# Nanobody variants against a RelE/ParE family toxin

The target is a type II toxin-antitoxin system RelE/ParE family toxin from Cyanophyceae.

Target sequence: MSYSLSFEPESITDLDNLTQSVRVRILNKIEWLRSNSAQISHLPLTANWSGFYKLRVGNYRVIYEFDLDLQIVIIIRVGHRSEIY

Starting nanobody, numbered sequentially along the chain: QVQLQESGGGLVQPGGSLRLSCAASGFTIDNYFMYWVRQAPEKGLEWVSTINRRTGSTYYKDSVKGRFTVSRDNAKNTLYLQMNSLKPEDAAQYYCATLLFYNGGYAYRGQGTQVTVSS

Predicted structure:
Amino acid sequence: MSYSLSFEPESITDLDNLTQSVRVRILNKIEWLRSNSAQISHLPLTANWSGFYKLRVGNYRVIYEFDLDLQIVIIIRVGHRSEIY
Amino acid sequence: QVQLQESGGGLVQPGGSLRLSCAASGFTIDNYFMYWVRQAPEKGLEWVSTINRRTGSTYYKDSVKGRFTVSRDNAKNTLYLQMNSLKPEDAAQYYCATLLFYNGGYAYRGQGTQVTVSS
């Protein structure tokens, strides 16, 4: 069973501020993440982002977490790798 | 099992106050963004307020800023909405909610509590 997908409000604003082509590419990769969450090795973040994970989409990063009990992926932030941390 | 139960609604005159409560079970409310939303007759679901799970920062629809205050009591696993200076346009079924979808809507919300504002 695939995970459900949720977005924190800031991530929606982050996505809305991107060009349409970049947004579509990132949303497609986020859908891949949702459907493959149980099978992949998630890439953890450290320091101030400990407990969260990253998804790479070209020069962009998606910061997310997931909840095993509720089987949900939660998108936290989206942005250019040089600006998001 | 995730459950949300709203209470505290009622009938109030314009300018009056109410405090809504949302008791949560099956999850810890400080682990998720929590929302107050409302639905009036002939209208869709309208966002009212949000509390950020990490910072505790609060956000409000412009029409309720300065009048409404969202808060939470993590020990009681309960979300609150203090509503002051109520107006007829605030009358609605109020819901607490969590797990926002990209296109709007929420994975979980309770059955709601009715707020009626009339003279």

All structures and binding outcomes described here are computed predictions, not measurements.

## CDR1 and CDR2 around target Glu8 and Pro9

Benchmarked against the starting nanobody, the variant with leucine in place of Tyr35 ranks far lower for predicted binding. In CDR1, Tyr35 rests against target Pro9, whereas the leucine variant cannot be placed reliably on the target. Aromatic rings stack well against proline, and a shorter, branched side chain may be a poor substitute. The starting nanobody remains the parent sequence, which is replaced only when a variant outranks it.

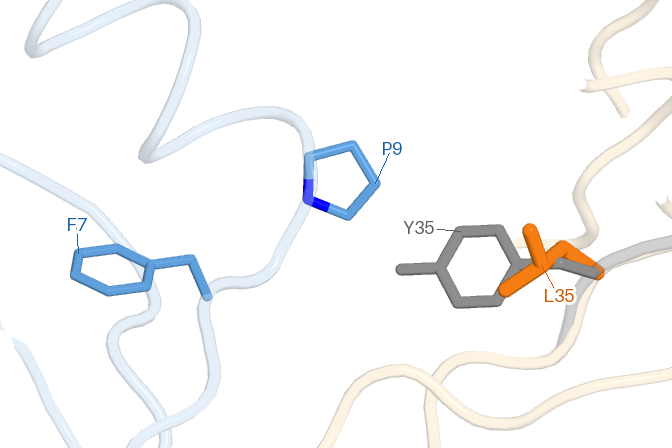
Leucine in place of Tyr35, overlaid on the parent pose near target Phe7 and Pro9, with the old side chain gray, the new one orange and target residues blue. Only one of the repeated predictions is pictured each time, with dashes for its possible hydrogen bonds; only those that persist from model to model count as bonds in the text.

Histidine in place of Arg54 is a probable improvement in modelled binding. In CDR2, the arginine forms salt bridges with target Glu8 and Glu10. Histidine trades these for a hydrogen bond to Glu8 and packing against target Phe52. A compact polar ring may suit this mix of acidic and aromatic neighbours better than a long, charged chain. His54 joins the parent sequence.

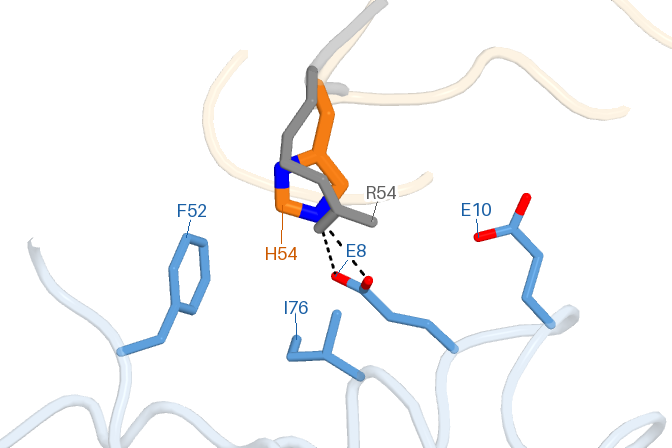
Histidine in place of Arg54, with target Glu8, Glu10, Phe52 and Ile76.

## The hydrophobic patch at CDR3 and the acidic surface at CDR2

With arginine in place of Tyr102, predicted engagement with the target fades sharply. This CDR3 tyrosine lies against target Phe7, on a strand, and the helical residues Ile12, Leu15 and Leu27, while hydrogen bonding to target Asp16. The variant has no dependable bound structure. Arginine could in principle pair with the aspartate, but its charge is probably unwelcome on so oily a patch.

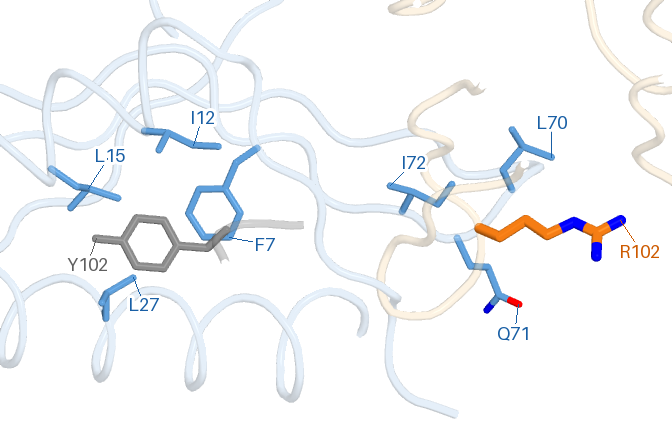
Arginine in place of Tyr102, overlaid on the parent pose, with target residues including Phe7, Ile12, Leu15 and Leu27.

The form with histidine in place of Arg53 is predicted to perform far worse than the parent sequence. Arg53, in CDR2, makes salt bridges with target Glu8 and Glu65, and the variant's position on the target is uncertain. Histidine is shorter and mostly neutral, so the exchange that helps at binder position 54 probably removes needed charge pairing here.

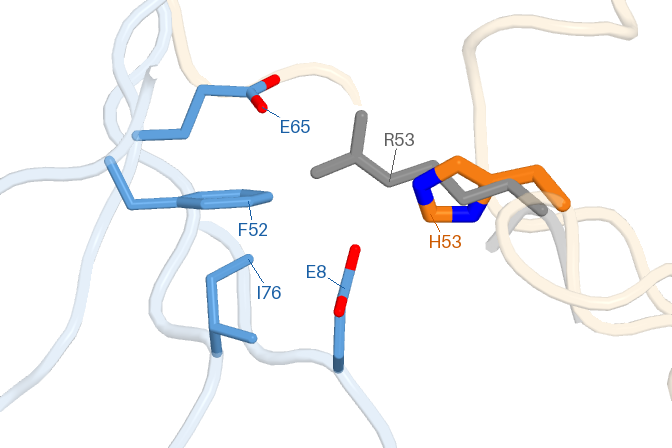
Histidine in place of Arg53, overlaid on the parent pose beside target Glu8, Phe52, Glu65 and Ile76.

Compared with the parent sequence, the variant with tryptophan in place of Tyr102 ranks far lower for predicted binding. No convincing complex emerges, although the side chain is still aromatic. The larger ring system may fit poorly among target Phe7, Ile12, Leu15 and Leu27, and it lacks the hydroxyl that tyrosine can offer target Asp16.

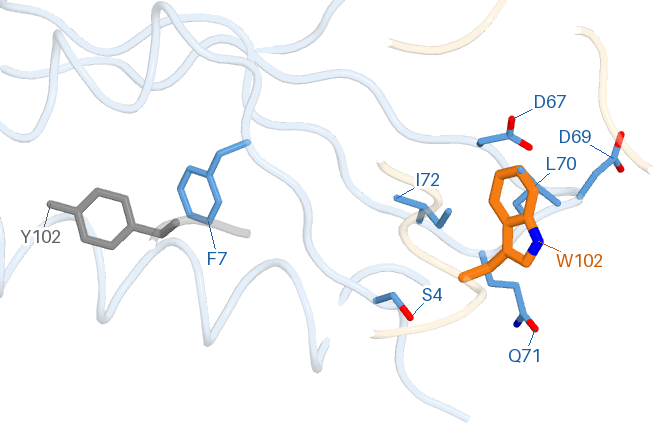
Tryptophan in place of Tyr102, overlaid on the parent pose, with target residues including Phe7, Leu70, Gln71 and Ile72.

Tyrosine in place of Arg53 is a probable impairment of modelled binding, and a large one. The salt bridges to target Glu8 and Glu65 give way to an unresolved binding mode. Tyrosine can donate a hydrogen bond but has no positive charge, so this result, like the histidine one, suggests that a polar ring cannot stand in for arginine.

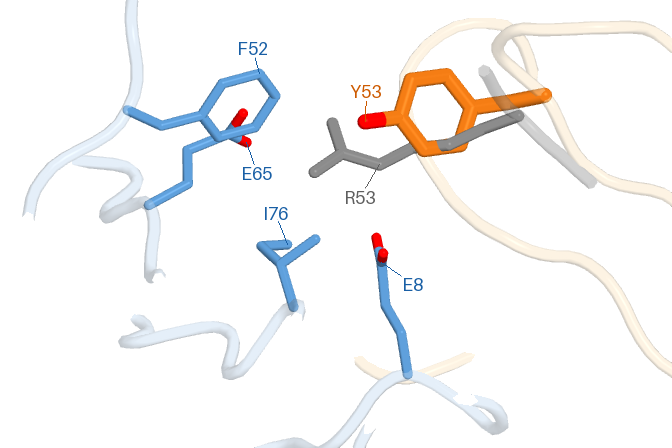
Tyrosine in place of Arg53, overlaid on the parent pose beside target Glu8, Phe52, Glu65 and Ile76.

With lysine in place of His54, engagement is expected to fall steeply. Histidine hydrogen bonds to target Glu8 and touches target Phe52, while the lysine variant finds no clear placement. Both lysine and arginine rank below histidine, so ring shape may matter more than charge here, though the contacts do not explain the size of this drop.

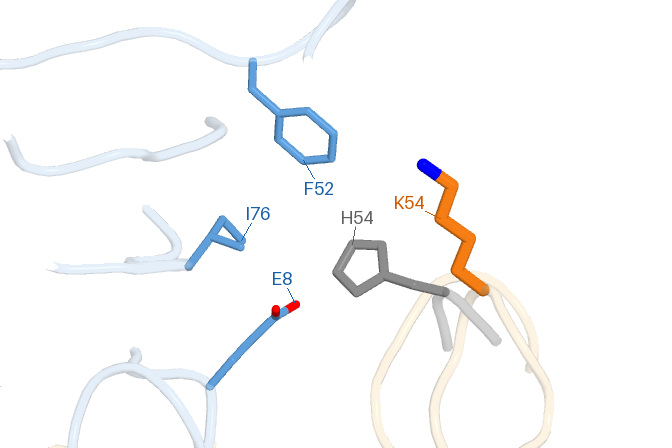
Lysine in place of His54, overlaid on the parent pose near target Glu8, Phe52 and Ile76.

The form with isoleucine in place of Tyr102 performs far worse than the parent sequence in the predictions. Its contacts cannot be assigned with confidence. Isoleucine is hydrophobic, but it probably cannot span the patch from target Phe7 to Leu27, and its side chain cannot hydrogen bond to target Asp16. Hydrophobicity alone appears insufficient.

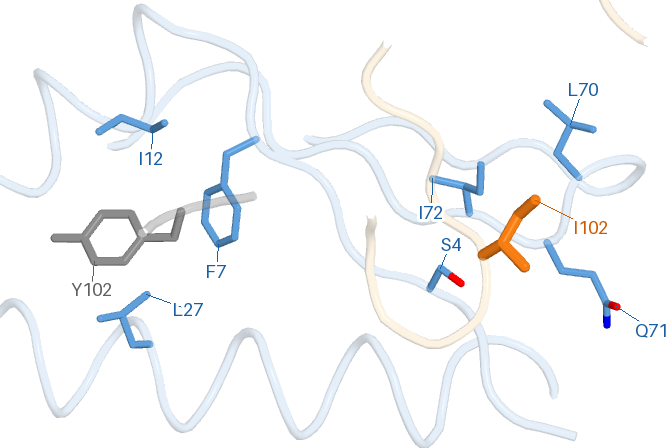
Isoleucine in place of Tyr102, overlaid on the parent pose, with target residues including Phe7, Ile12 and Leu27.

## CDR1 and CDR2 from target Pro9 to the Glu65 strand

Set against the parent sequence, the variant with phenylalanine in place of Tyr35 ranks far lower for predicted binding. It keeps a ring that could meet target Pro9, yet yields no trustworthy complex. The tyrosine hydroxyl therefore seems important, and its absence could also account for the leucine result. The Pro9 contact alone does not show why.

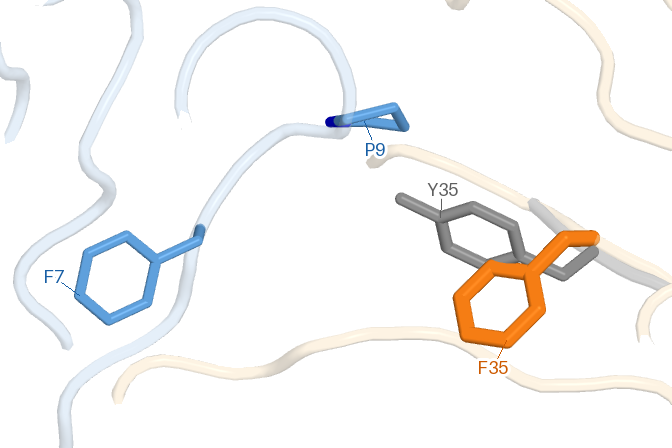
Phenylalanine in place of Tyr35, overlaid on the parent pose near target Phe7 and Pro9.

Arginine in place of Asn52 is a probable improvement in computed binding. The CDR2 asparagine has no lasting contact with the target, whereas arginine lies against target Phe52 and forms a salt bridge with target Glu65.

The nanobody also shifts. Binder Asn31 now meets target Leu70, and binder Phe33 leaves target Pro9 while gaining target Glu65 and Ile74. Binder Tyr32 loses its hydrogen bond to target Asp67 and its packing with Leu70. Arginine's reach and charge plausibly drive the gain, though the rearrangement may contribute. Arg52 is carried forward alongside His54.

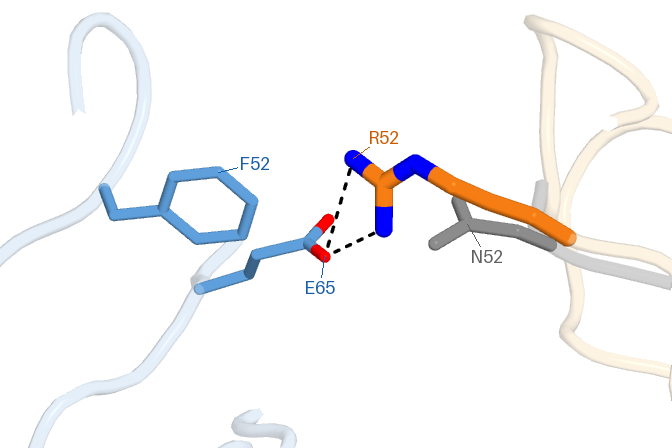
Arginine in place of Asn52, with the previous binder overlaid on the new pose beside target Phe52 and Glu65.

With tyrosine in place of Phe33, predicted engagement intensifies. The CDR1 ring keeps its packing against target Glu8, Glu65 and Ile74, extends it to target Ile76, and adds a hydrogen bond to Glu65. A hydroxyl-bearing ring seems well matched to a surface where a carboxylate adjoins hydrophobic strand residues. Tyr33 enters the parent sequence.

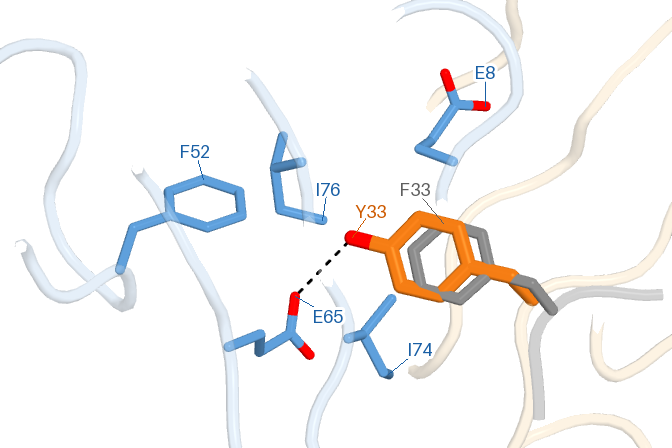
Tyrosine in place of Phe33, with target Glu8, Phe52, Glu65, Ile74 and Ile76.

The form with asparagine in place of Arg53 is expected to perform far worse than the parent sequence. In the current parent, Arg53 lies against target Glu65 and Asp67 and forms salt bridges with both. The asparagine variant has no well-defined placement. As with histidine and tyrosine, lost charge is a likely cause, even though the arginine's partners have changed.

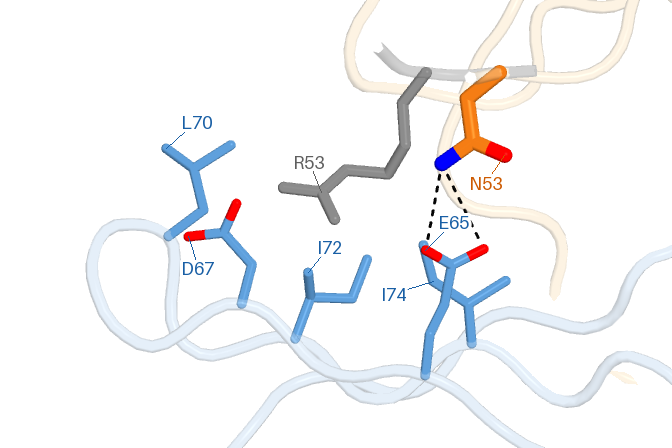
Asparagine in place of Arg53, with target Glu65, Asp67, Leu70, Ile72 and Ile74.

## CDR3 and CDR1 near the target's N-terminal strand

Benchmarked against the parent sequence, the variant with arginine in place of Leu99 ranks far lower for predicted binding. This CDR3 leucine only grazes target Ser6, so lost contact hardly explains why the variant has no reliable bound arrangement. Leucine may support the loop's shape, or a long, charged side chain may be hard to accommodate.

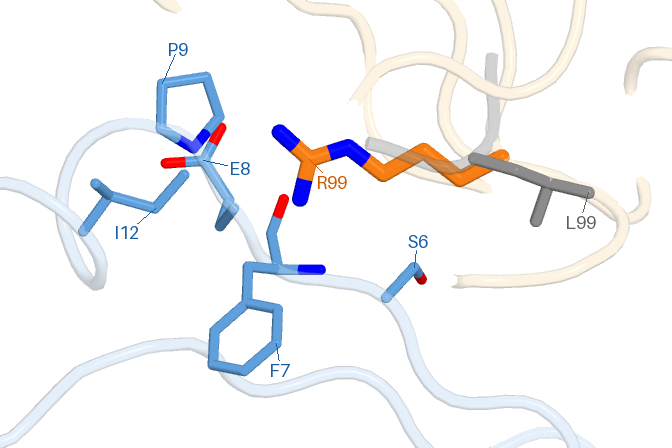
Arginine in place of Leu99, overlaid on the parent pose near target Ser6, Phe7, Glu8, Pro9 and Ile12.

Leucine in place of Phe101 is probably a wash for predicted binding. Either CDR3 side chain makes only glancing contact with target Leu5, Phe7 and Ile12, which may explain the tolerance. Elsewhere, binder Leu99 settles against target Ser6, while binder Tyr33 loses touch with target Ile76. The parent sequence keeps Phe101.

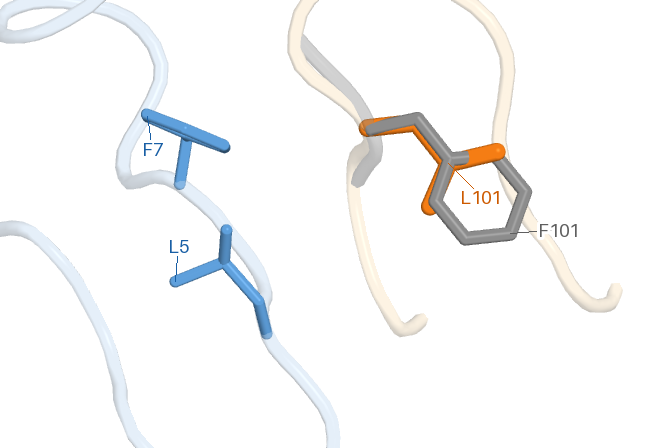
Leucine in place of Phe101, with target Leu5 and Phe7.

With serine in place of Asn103, modelled engagement likely remains steady. Neither small polar residue makes a persistent target contact from this CDR3 position, so there appears to be little to gain or lose. The mutation is not carried forward.

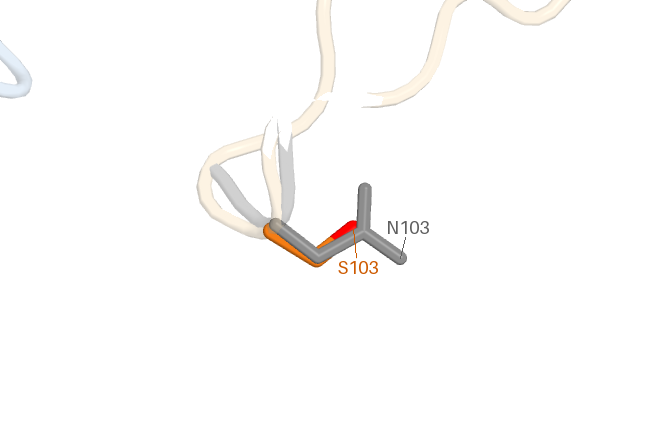
Serine in place of Asn103, with no target residue close enough to be drawn.

The form with asparagine in place of Leu100 is predicted to perform far worse than the parent sequence. The backbone of this CDR3 leucine hydrogen bonds to the backbone of target Phe7, and the residue nestles against target Phe7, Pro9 and Ile12. The variant gives no credible docked structure. Asparagine is similar in size, but its polar amide probably suits this nonpolar surface poorly and may unsettle the backbone pairing.

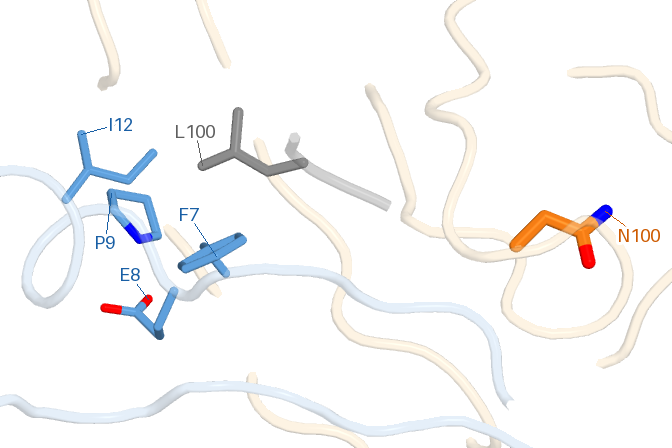
Asparagine in place of Leu100, overlaid on the parent pose near target Phe7, Glu8, Pro9 and Ile12.

Relative to the parent sequence, the variant with lysine in place of Tyr35 ranks far lower for predicted binding. The ring that covers target Pro9 is gone, and the nanobody's orientation becomes uncertain despite the opposite charge of nearby target Glu8. Taken with leucine and phenylalanine, this suggests a need for tyrosine's combination of ring and hydroxyl.

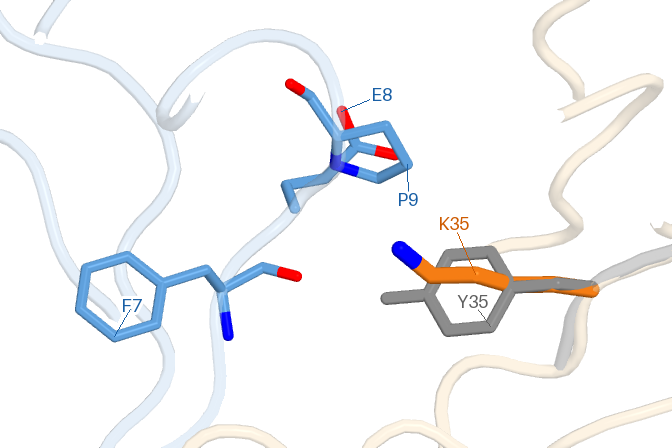
Lysine in place of Tyr35, overlaid on the parent pose near target Phe7, Glu8 and Pro9.

## The interface as a whole

The best design carries tyrosine in place of Phe33, arginine in place of Asn52 and histidine in place of Arg54. It ranks far above the starting nanobody for predicted binding, and its interface is modelled with confidence.

Final sequence: QVQLQESGGGLVQPGGSLRLSCAASGFTIDNYYMYWVRQAPEKGLEWVSTIRRHTGSTYYKDSVKGRFTVSRDNAKNTLYLQMNSLKPEDAAQYYCATLLFYNGGYAYRGQGTQVTVSS

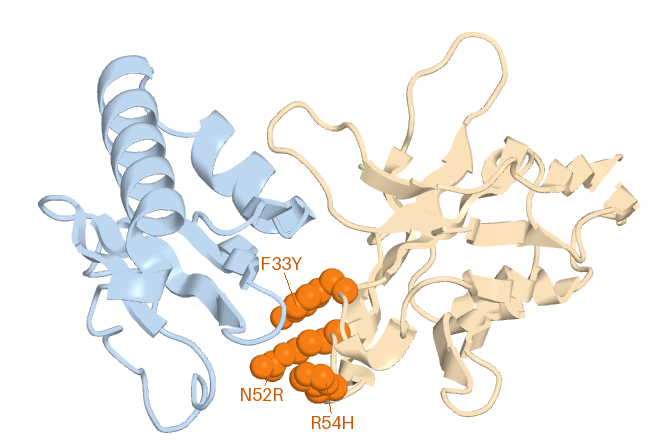
The whole final complex, with the target pale blue, the binder pale orange and the side chains that differ from the start as orange spheres.

On the target's hydrophobic patch, the predictions favor binder Leu100, which combines nonpolar packing with a backbone hydrogen bond to target Phe7, and binder Tyr102, which covers the patch and reaches target Asp16. Against target Pro9 they favor binder Tyr35. The framework residue Trp47 also meets that proline, though no variant tests it.

Around target Glu65 and Asp67, they favor long, positive side chains, with arginine at binder positions 52 and 53, and a hydrogen-bonding ring at position 33. Binder Asn31 adds an untested contact with target Leu70. Histidine is preferred at binder position 54, although that comparison precedes the shift in pose and His54 is not among the final interface contacts.

The predictions tolerate conservative mutations at binder positions 101 and 103, without benefit. They disfavor removing the charge at 53, putting a polar amide at 100, and every replacement tried for Tyr35 or Tyr102, even aromatic ones. They also argue against adding positive charge indiscriminately: it helps at binder position 52, where it reaches a carboxylate, but lysine at 35 or 54 and arginine at 99 or 102 all carry a large predicted cost.